Nanobody variants against the sulfurtransferase subunit TusB

A phenylalanine sat on a strand of our target, flanked by a helix and a long loop. That target was TusB, a sulfurtransferase complex subunit from Gammaproteobacteria, and the binder was a nanobody. Every structure and binding effect here was computed; nothing was measured.

The target sequence: MGALHIVSRGGFAPSSLATCLRFLHPGDVLLLVDAAVEAAVHGSPGARQLAALPAGVTVRVLVSSLLEAGSAGRRLIKGAEFVDFDGFVDLADACTTSVSWG

The starting nanobody: EVQLQASGGGFVQPGGSLRLSCAASGSTANVYAIGWFRQAPGKEREFVSAITLDPSGTSYYADSVKGRFTISRDNSKNTVYLQMNSLRAEDTATYYCAPFYVGGYAYYYDYWGQGTQVTVSS

Here is the predicted structure of the unmutated complex.
């Protein structure tokens, strides 16, 4: 498993997401939490950036953050999968390292 | 895989109440929560409310419905309810219930099934 990249802030340029994207390698996992879950919404500025992710980077969204943000009913980008807190812990254990952005 | 069936819609006057039901059958494995969503003609589908399936039963509400809608579940009937009070014209929509899957196979946004129509009009 590659590195776990945790992005917690939504935002605008320069954003934590935009910075994180420059350091992704194949096999890495991108986990969106808190305000950053908006990047998983289809048509958002963040989603357009995620459409160009390198092959082998997987996207995960913390489901409780999505529910709290009120974005759960909006269409999400293809390939994004929900994790709960236990799934987050499992990712942190499976990945070689964790990096927080934001 | 879980199958969800929404029902209980109807016509009501503003200020009225309805209770929607979401009956679950099949497996709830990897289902984190069951949620209610709505879509009015010409608008994007929006989140209304959700309840987690763990013993705590945590409830979530969109700001537009807080204080008016209450989500609950009845484990003996495998059913989630949405009690809608103080209904307004803007609550008119088709209401859907859907699972929030977690784990390696969680693809929820592809298919929503049939919904139940709620119409709030004078």
């Amino acid at each position: 498993m590659g590195a776990l990249h945790i992005v917690s802030r939504g935002g605008f340029a320069p954003s934590s997401l935009a910075t994180c994207l420059r350091f992704l390698h194949p096999g890495d996992v991108l986990l969106l939490v808190d305000a950053a879950v908006e990047a998983a919404v289809h048509g958002s500025p963040g989603a357009r950036q995620l459409a160009a992710l390198p092959a082998g980077v997987t996207v995960r969204v913390l489901v409780s953050s999505l529910l709290e943000a009120g974005s759960a009913g909006r269409r999400l980008i293809k390939g994004a999968e929900f994790v709960d807190f236990d799934g987050f812990v499992d990712l942190a254990d499976a990945c070689t390292t964790s990096v927080s952005w934001g | 895989e879980v199958q969800l069936q929404a029902s209980g819609g109807g016509f009501v006057q503003p200020g009225g109440s309805l209770r929607l039901s979401c009956a679950a059958s099949g497996s709830t494995a990897n289902v984190y929560a069951i949620g209610w969503f709505r879509q009015a003609p010409g608008k994007e589908r929006e989140f209304v409310s959700a309840i987690t399936l763990d013993p705590s039963g945590t409830s979530y509400y969109a700001d537009s419905v807080k204080g008016r809608f209450t989500i609950s579940r009845d484990n003996s009937k495998n059913t989630v309810y949405l009690q809608m009070n103080s209904l307004r014209a803007e609550d008119t929509a088709t209401y859907y219930c859907a699972p929030f899957y977690v784990g390696g196979y969680a693809y929820y946004y592809d298919y929503w099934g049939q919904g139940t129509q709620v119409t709030v009009s004078s």

Numbering ran sequentially along each chain, without an antibody scheme. The phenylalanine was target Phe82, and the helix carried Val63 and Leu67. Binder Tyr32, in CDR1, and Phe100, in CDR3, rested against that helix, while binder Tyr108 and Tyr109 reached the loop. Each variant was built on the running best and compared with it.

1. With serine in place of Gly103, predicted binding was far lower. This CDR3 glycine had only grazed target Phe82, and the variant could not be placed confidently on the target. So light a contact did not explain the loss. The starting design remained the running best.

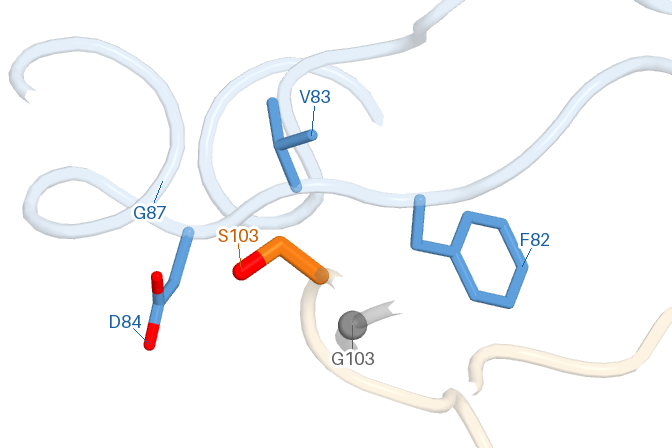
Serine in place of Gly103 near target Phe82, Val83 and Asp84, with the old side chain gray, the new one orange and target residues blue. Dashes in these pictures mark polar contacts in a single prediction; the discussion ignores those that don't recur across predictions.

2. In silico, serine in place of Ala29, lysine in place of Tyr101 and aspartate in place of Ala106 raised affinity. Binder position 29 stayed off the target, and 101 still brushed Phe82. Asp106 traded the alanine's faint contacts for packing on target Leu76 and a hydrogen bond to its backbone, while binder Tyr108 settled against target Arg75. A closer hold on the loop may have helped, though no change was isolated. All three were carried forward.

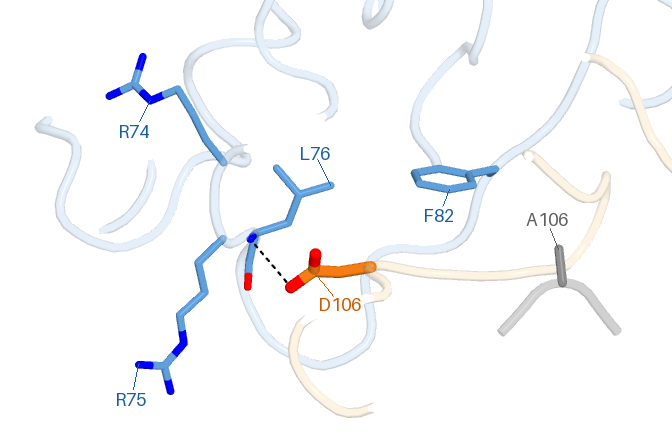
Aspartate in place of Ala106 near target Arg75 and Leu76, with the old binder laid onto the new pose.

3. Following phenylalanine in place of Ser29, leucine in place of Ala33 and serine in place of Tyr105, the target was predicted to be bound far worse than by the running best. The old residues had made little or no contact, Ala33 skimming target Leu67 and Tyr105 the stretch from Ala80 to Phe82. No reliable pose emerged to show which change was responsible, and all were dropped.

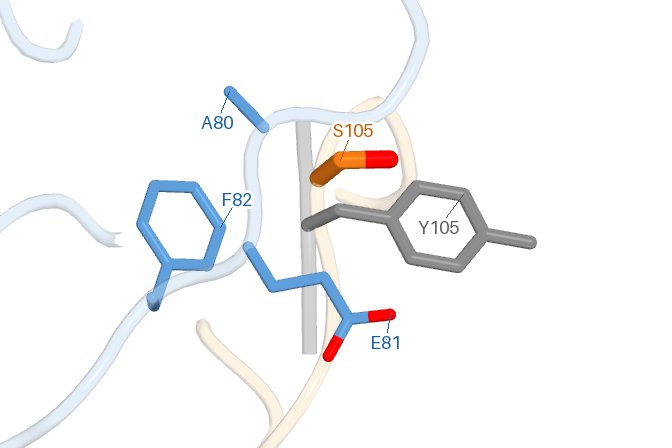
Serine in place of Tyr105 beside target Ala80, Glu81 and Phe82.

4. As far as modelled binding went, serine in place of Tyr107, glycine in place of Tyr108 and phenylalanine in place of Tyr109 were neutral. Tyr108 had packed on target Arg75, Tyr109 had hydrogen-bonded to it, and Tyr107 had grazed Phe82. None of the replacements held a steady contact, suggesting that these tyrosines contributed little at this stage. The running best stood.

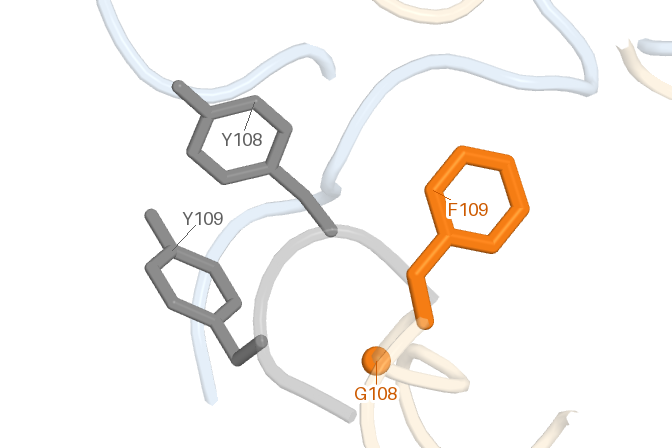
Phenylalanine in place of Tyr109 and glycine in place of Tyr108, with the old binder laid onto the new pose and no target residue close enough to draw.

5. We introduced arginine in place of Gly103, glutamate in place of Tyr105 and isoleucine in place of Tyr108, and got no real shift in predicted binding. Arg103 kept the backbone hydrogen bond to target Phe82 that the glycine had by then formed, so this position could accept a large residue in this setting. Glu105 put negative charge near target Glu81, and Ile108 gave up target Arg75, but binder Tyr109 gained contacts with target Gly73 and Arg74. These effects may have cancelled; nothing was kept.

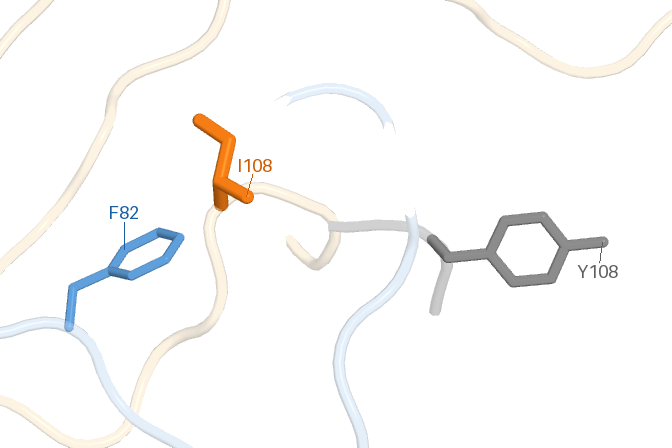
Isoleucine in place of Tyr108 near target Phe82, with the old binder laid onto the new pose.

6. For tyrosine in place of Phe100, the computed verdict was no appreciable effect. The ring still packed on target Val63 and Leu67 and now met Phe82, and the added hydroxyl allowed a hydrogen bond to the backbone of target Ala72. Binder Phe47 lost target Leu67, however, perhaps offsetting that bond. The running best was unchanged.

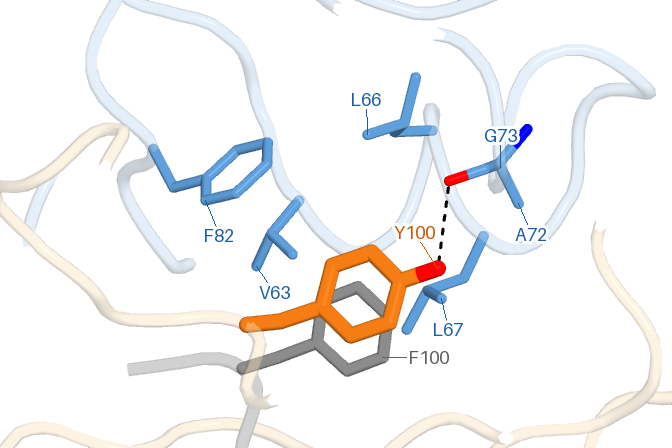
Tyrosine in place of Phe100 among target Val63, Leu67, Ala72 and Phe82.

7. With tryptophan in place of Asp106, predicted binding held steady. The aspartate's contacts with target Leu76 gave way to ring packing on Phe82, and binder Tyr108 left target Arg75. Position 106 apparently could serve either a polar or an aromatic role. The aspartate stayed.

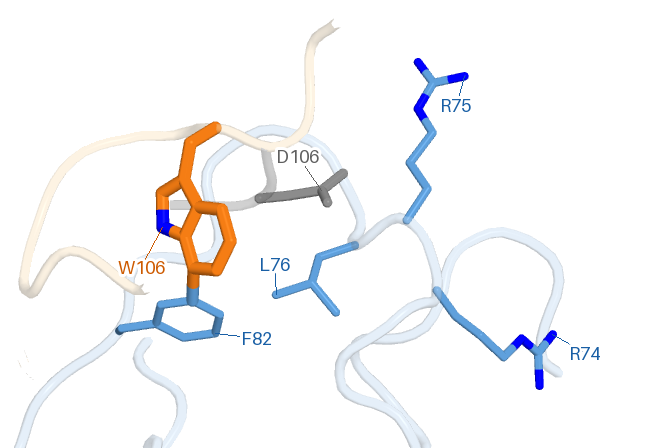
Tryptophan in place of Asp106 near target Arg75, Leu76 and Phe82.

8. In silico, serine in place of Thr52, serine in place of Pro55 and tyrosine in place of Phe100 increased affinity. Tyr100 again packed on target Val63, Leu67 and Phe82 and bonded to the Ala72 backbone. Neither CDR2 position had steady target contact, before or after. Since the tyrosine alone had been neutral, the serines presumably contributed indirectly, in a way the contacts did not reveal. This became the running best.

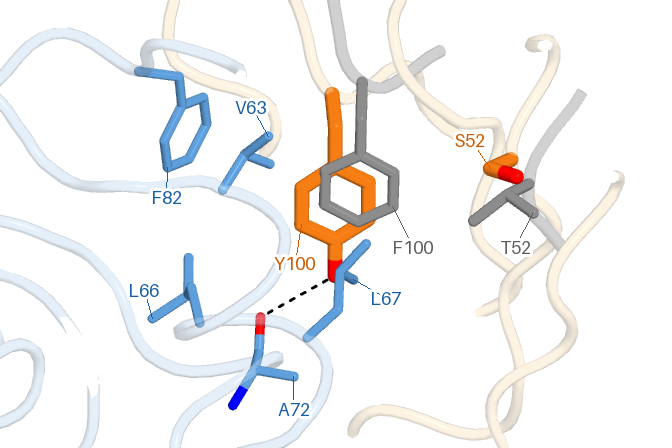
Tyrosine in place of Phe100 and serine in place of Thr52, shown with target Val63, Leu67, Ala72 and Phe82.

9. Following leucine in place of Tyr32, the target was expected to be bound far less well than by the running best. The tyrosine had packed on target Val63, Leu67 and Asp84. Leucine lost Leu67 and leaned toward Phe82 and Val83, while binder Val102 lost target Asp84. Although binder Phe47 and Ala50 picked up target Leu67, this apparently could not replace the tyrosine's particular fit. The change was discarded.

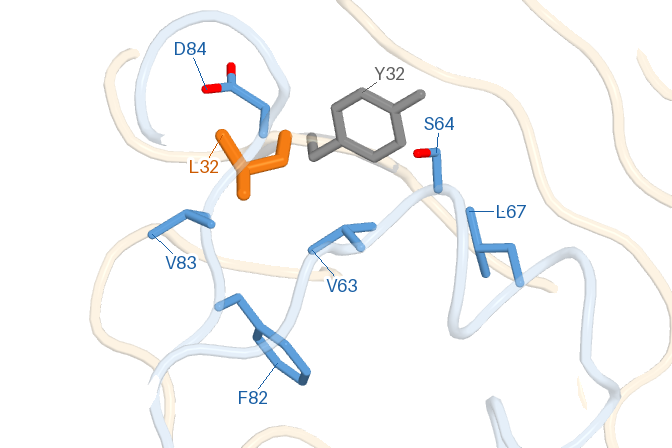
Leucine in place of Tyr32 among target Val63, Leu67, Phe82 and Asp84.

10. As far as predicted binding went, isoleucine in place of Val102 made little difference. The slightly longer branched side chain kept its packing on target Asp84 and added Val83. There seemed to be room for it but little reward, and valine was retained.

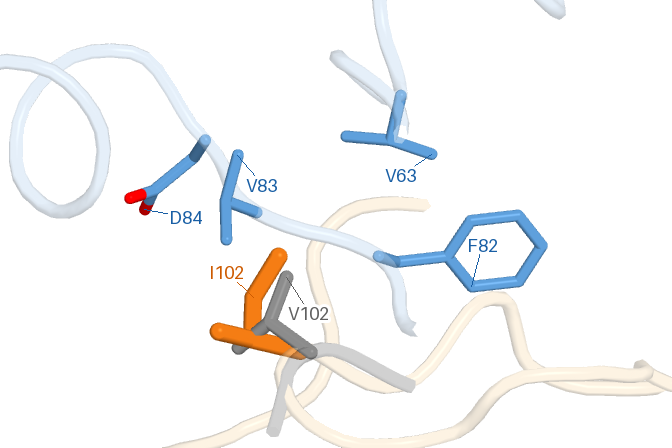
Isoleucine in place of Val102 beside target Val83 and Asp84.

11. We introduced arginine in place of Tyr32 and got a steep decline in predicted binding. The tyrosine's seat on target Val63, Leu67 and Asp84 gave way to no dependable pose at all. Arginine might have paired with that aspartate, but a flexible, charged side chain probably suited the hydrophobic neighbors poorly. Tyr32 stayed.

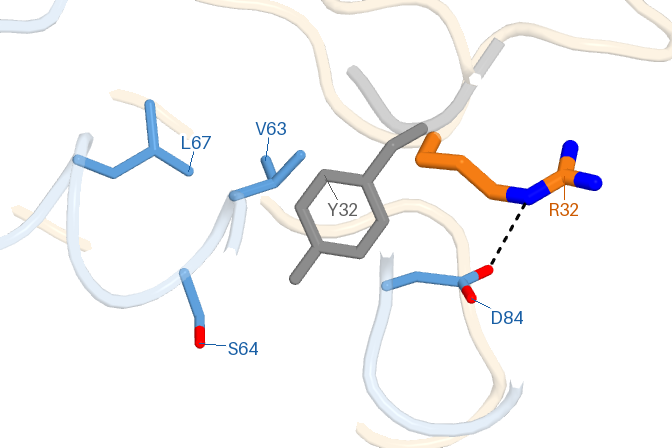
Arginine in place of Tyr32 near target Val63, Leu67 and Asp84.

12. Lysine in place of Gly104 had essentially no effect on modelled binding. Where glycine had only brushed target Glu81, lysine packed against it and formed a hydrogen bond involving backbone, though no salt bridge appeared. Binder Tyr108 shifted from target Phe82 to Arg75. The new contacts brought no net benefit, and glycine was kept.

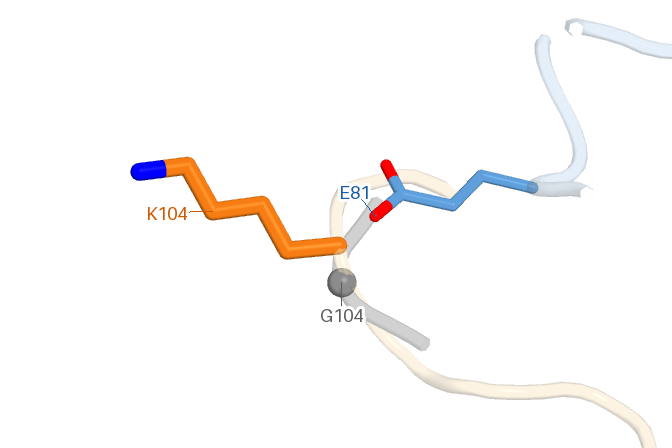
Lysine in place of Gly104 beside target Glu81.

13. With asparagine in place of Tyr105, predicted binding was higher. The tyrosine had rested on target Gly79. The smaller asparagine nestled against target Leu76, Ala80 and Phe82 and hydrogen-bonded to the backbone of Ile77 and Ala80. Binder Tyr107 also gained a bond to the target's Ala72 backbone, while binder Tyr108 left target Phe82. A short amide can both donate and accept hydrogen bonds, which plausibly suited the loop's exposed backbone. This single change was carried forward.

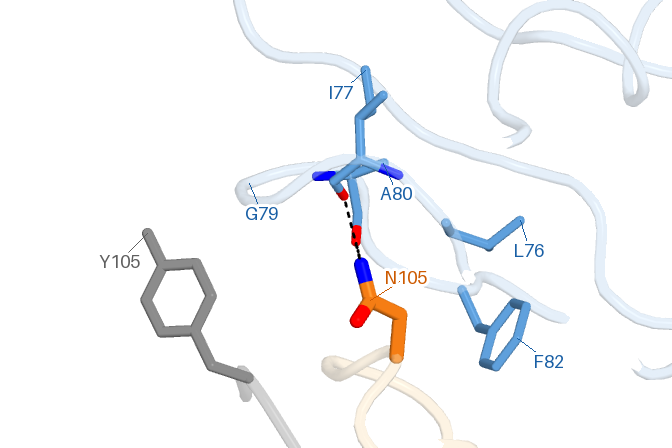
Asparagine in place of Tyr105 among target Leu76, Ile77, Ala80 and Phe82, with the old binder laid onto the new pose.

14. In silico, arginine in place of Tyr100, phenylalanine in place of Val102 and leucine in place of Tyr109 sharply lowered affinity. The old residues had engaged the target's hydrophobic patch, Asp84 and Arg75, respectively, and the variant had no trustworthy pose. Putting charge against target Val63 and Leu67 was a plausible cause, but it was not tested alone. The running best stood.

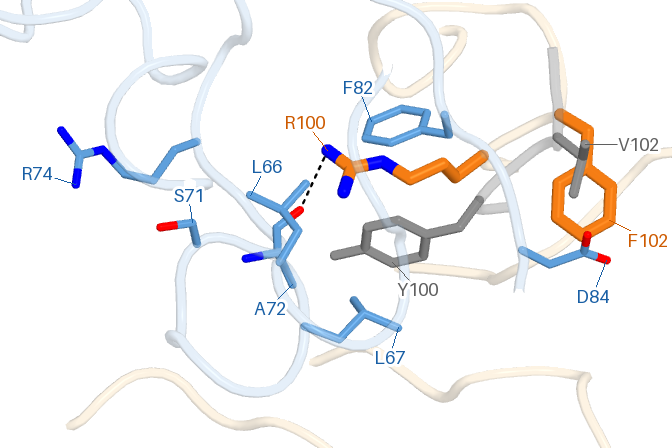
Arginine in place of Tyr100 and phenylalanine in place of Val102, near target Leu67, Ala72, Phe82 and Asp84.

15. Following proline in place of Ser55, serine in place of Tyr100 and phenylalanine in place of Lys101, modelled binding fell far below that of the running best. Ser55 had been off the target and Lys101 had merely skimmed target Phe82, whereas Tyr100 had spanned Val63, Leu67 and Phe82. Losing that ring may explain why no convincing pose formed, though the other changes could have contributed. None was kept.

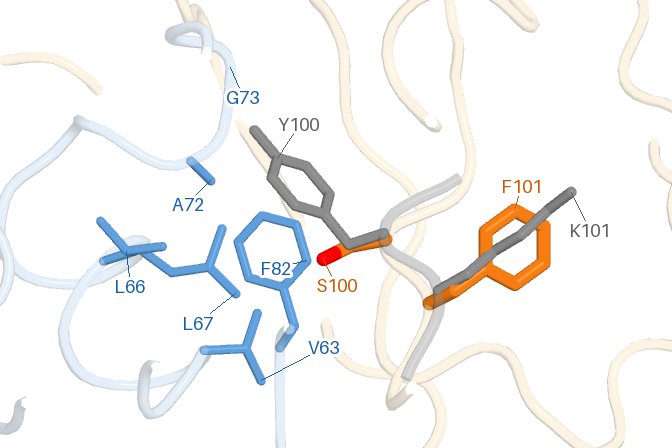
Serine in place of Tyr100 and phenylalanine in place of Lys101, near target Val63, Leu67 and Phe82.

16. As far as predicted binding went, serine in place of Asp54 was detrimental. Neither residue made steady contact with the target, so the contacts offered no explanation. An effect on CDR2 shape or overall charge was possible. Asp54 was retained.

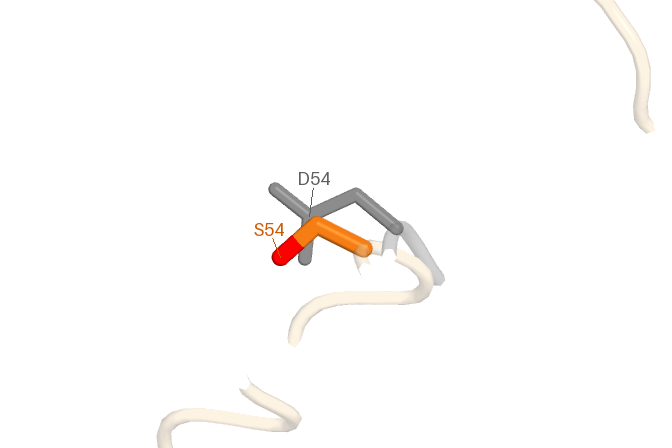
Serine in place of Asp54, with no target residue close enough to draw.

17. We introduced tryptophan in place of Tyr32, tryptophan in place of Tyr100 and tyrosine in place of Asn105, and got a large decline in computed binding. Both tyrosines had packed on target Val63 and Leu67, and Asn105 had bonded to the loop backbone. No pose could be assigned with confidence. Bulkier rings may have crowded the helix, but reversing the helpful asparagine change confounded that reading. The variant was set aside.

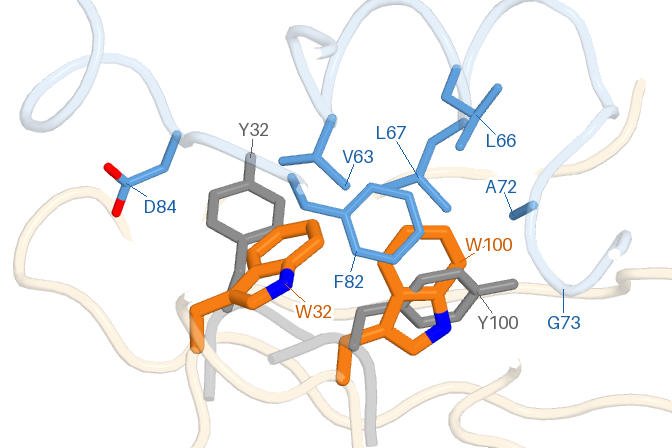
Tryptophan in place of both Tyr100 and Tyr32, near target Val63, Leu67, Phe82 and Asp84.

18. For phenylalanine in place of Tyr32, arginine in place of Lys101 and aspartate in place of Gly104, the prediction was strongly unfavorable. Phe32 kept target Val63 and Asp84 but lost Ser64 and Leu67. Arg101, like the lysine, only grazed target Phe82. Asp104 lost the glycine's backbone hydrogen bond to Phe82 and brought an acid near target Glu81. Any of these could have mattered, and the running best stood.

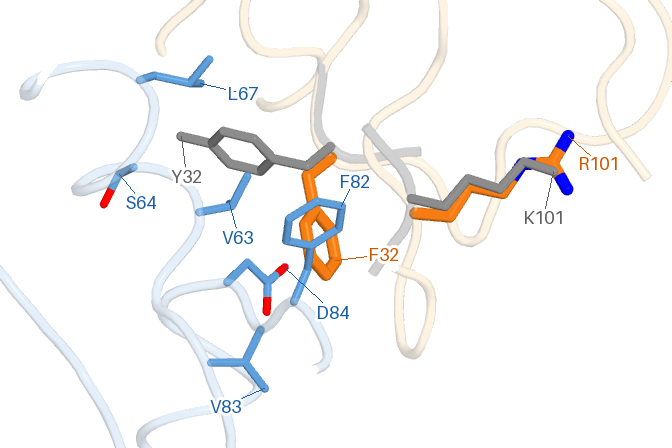
Phenylalanine in place of Tyr32 and arginine in place of Lys101, near target Val63, Ser64, Leu67 and Phe82.

The overall best was variant 13, predicted to bind far better than the start, with a confidently modelled interface. Its accumulated changes were Ser29, Ser52, Ser55, Tyr100, Lys101, Asn105 and Asp106.

Its sequence: EVQLQASGGGFVQPGGSLRLSCAASGSTSNVYAIGWFRQAPGKEREFVSAISLDSSGTSYYADSVKGRFTISRDNSKNTVYLQMNSLRAEDTATYYCAPYKVGGNDYYYDYWGQGTQVTVSS

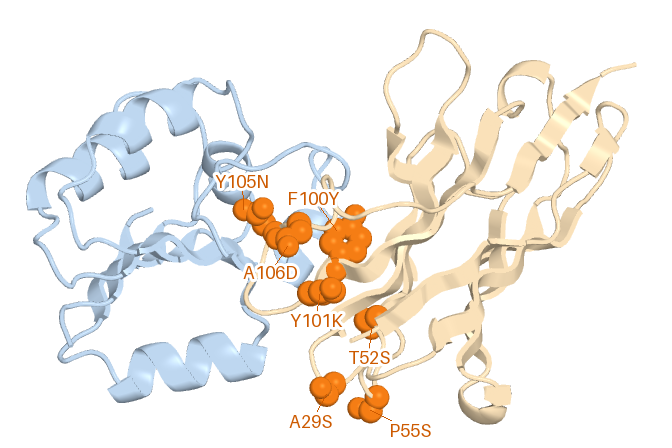
The whole final complex, with the target pale blue, the binder pale orange and side chains that differ from the start as orange spheres.

So what did this target want? The predictions favored aromatic rings over its Val63 and Leu67: tyrosine at binder position 32, and tyrosine or phenylalanine at 100. They favored a short amide at binder 105, bonding to the backbone of target Ile77 and Ala80. Binder glycines 103 and 104 made backbone bonds to target Phe82, and either valine or isoleucine served at 102, against target Asp84. Framework Phe37, Phe47 and Tyr60 completed the packing on the target's helix and loop. Binder positions 106 to 109 seemed more forgiving when tested, before Asn105 arrived.

The predictions argued against leucine or arginine at binder 32, serine at 103 in the starting design, and serine in place of Asp54, despite its lack of contact. With less certainty, because the changes came in groups, they also disfavored other rings at 32, an acid at 104, and charged, small or oversized side chains at 100.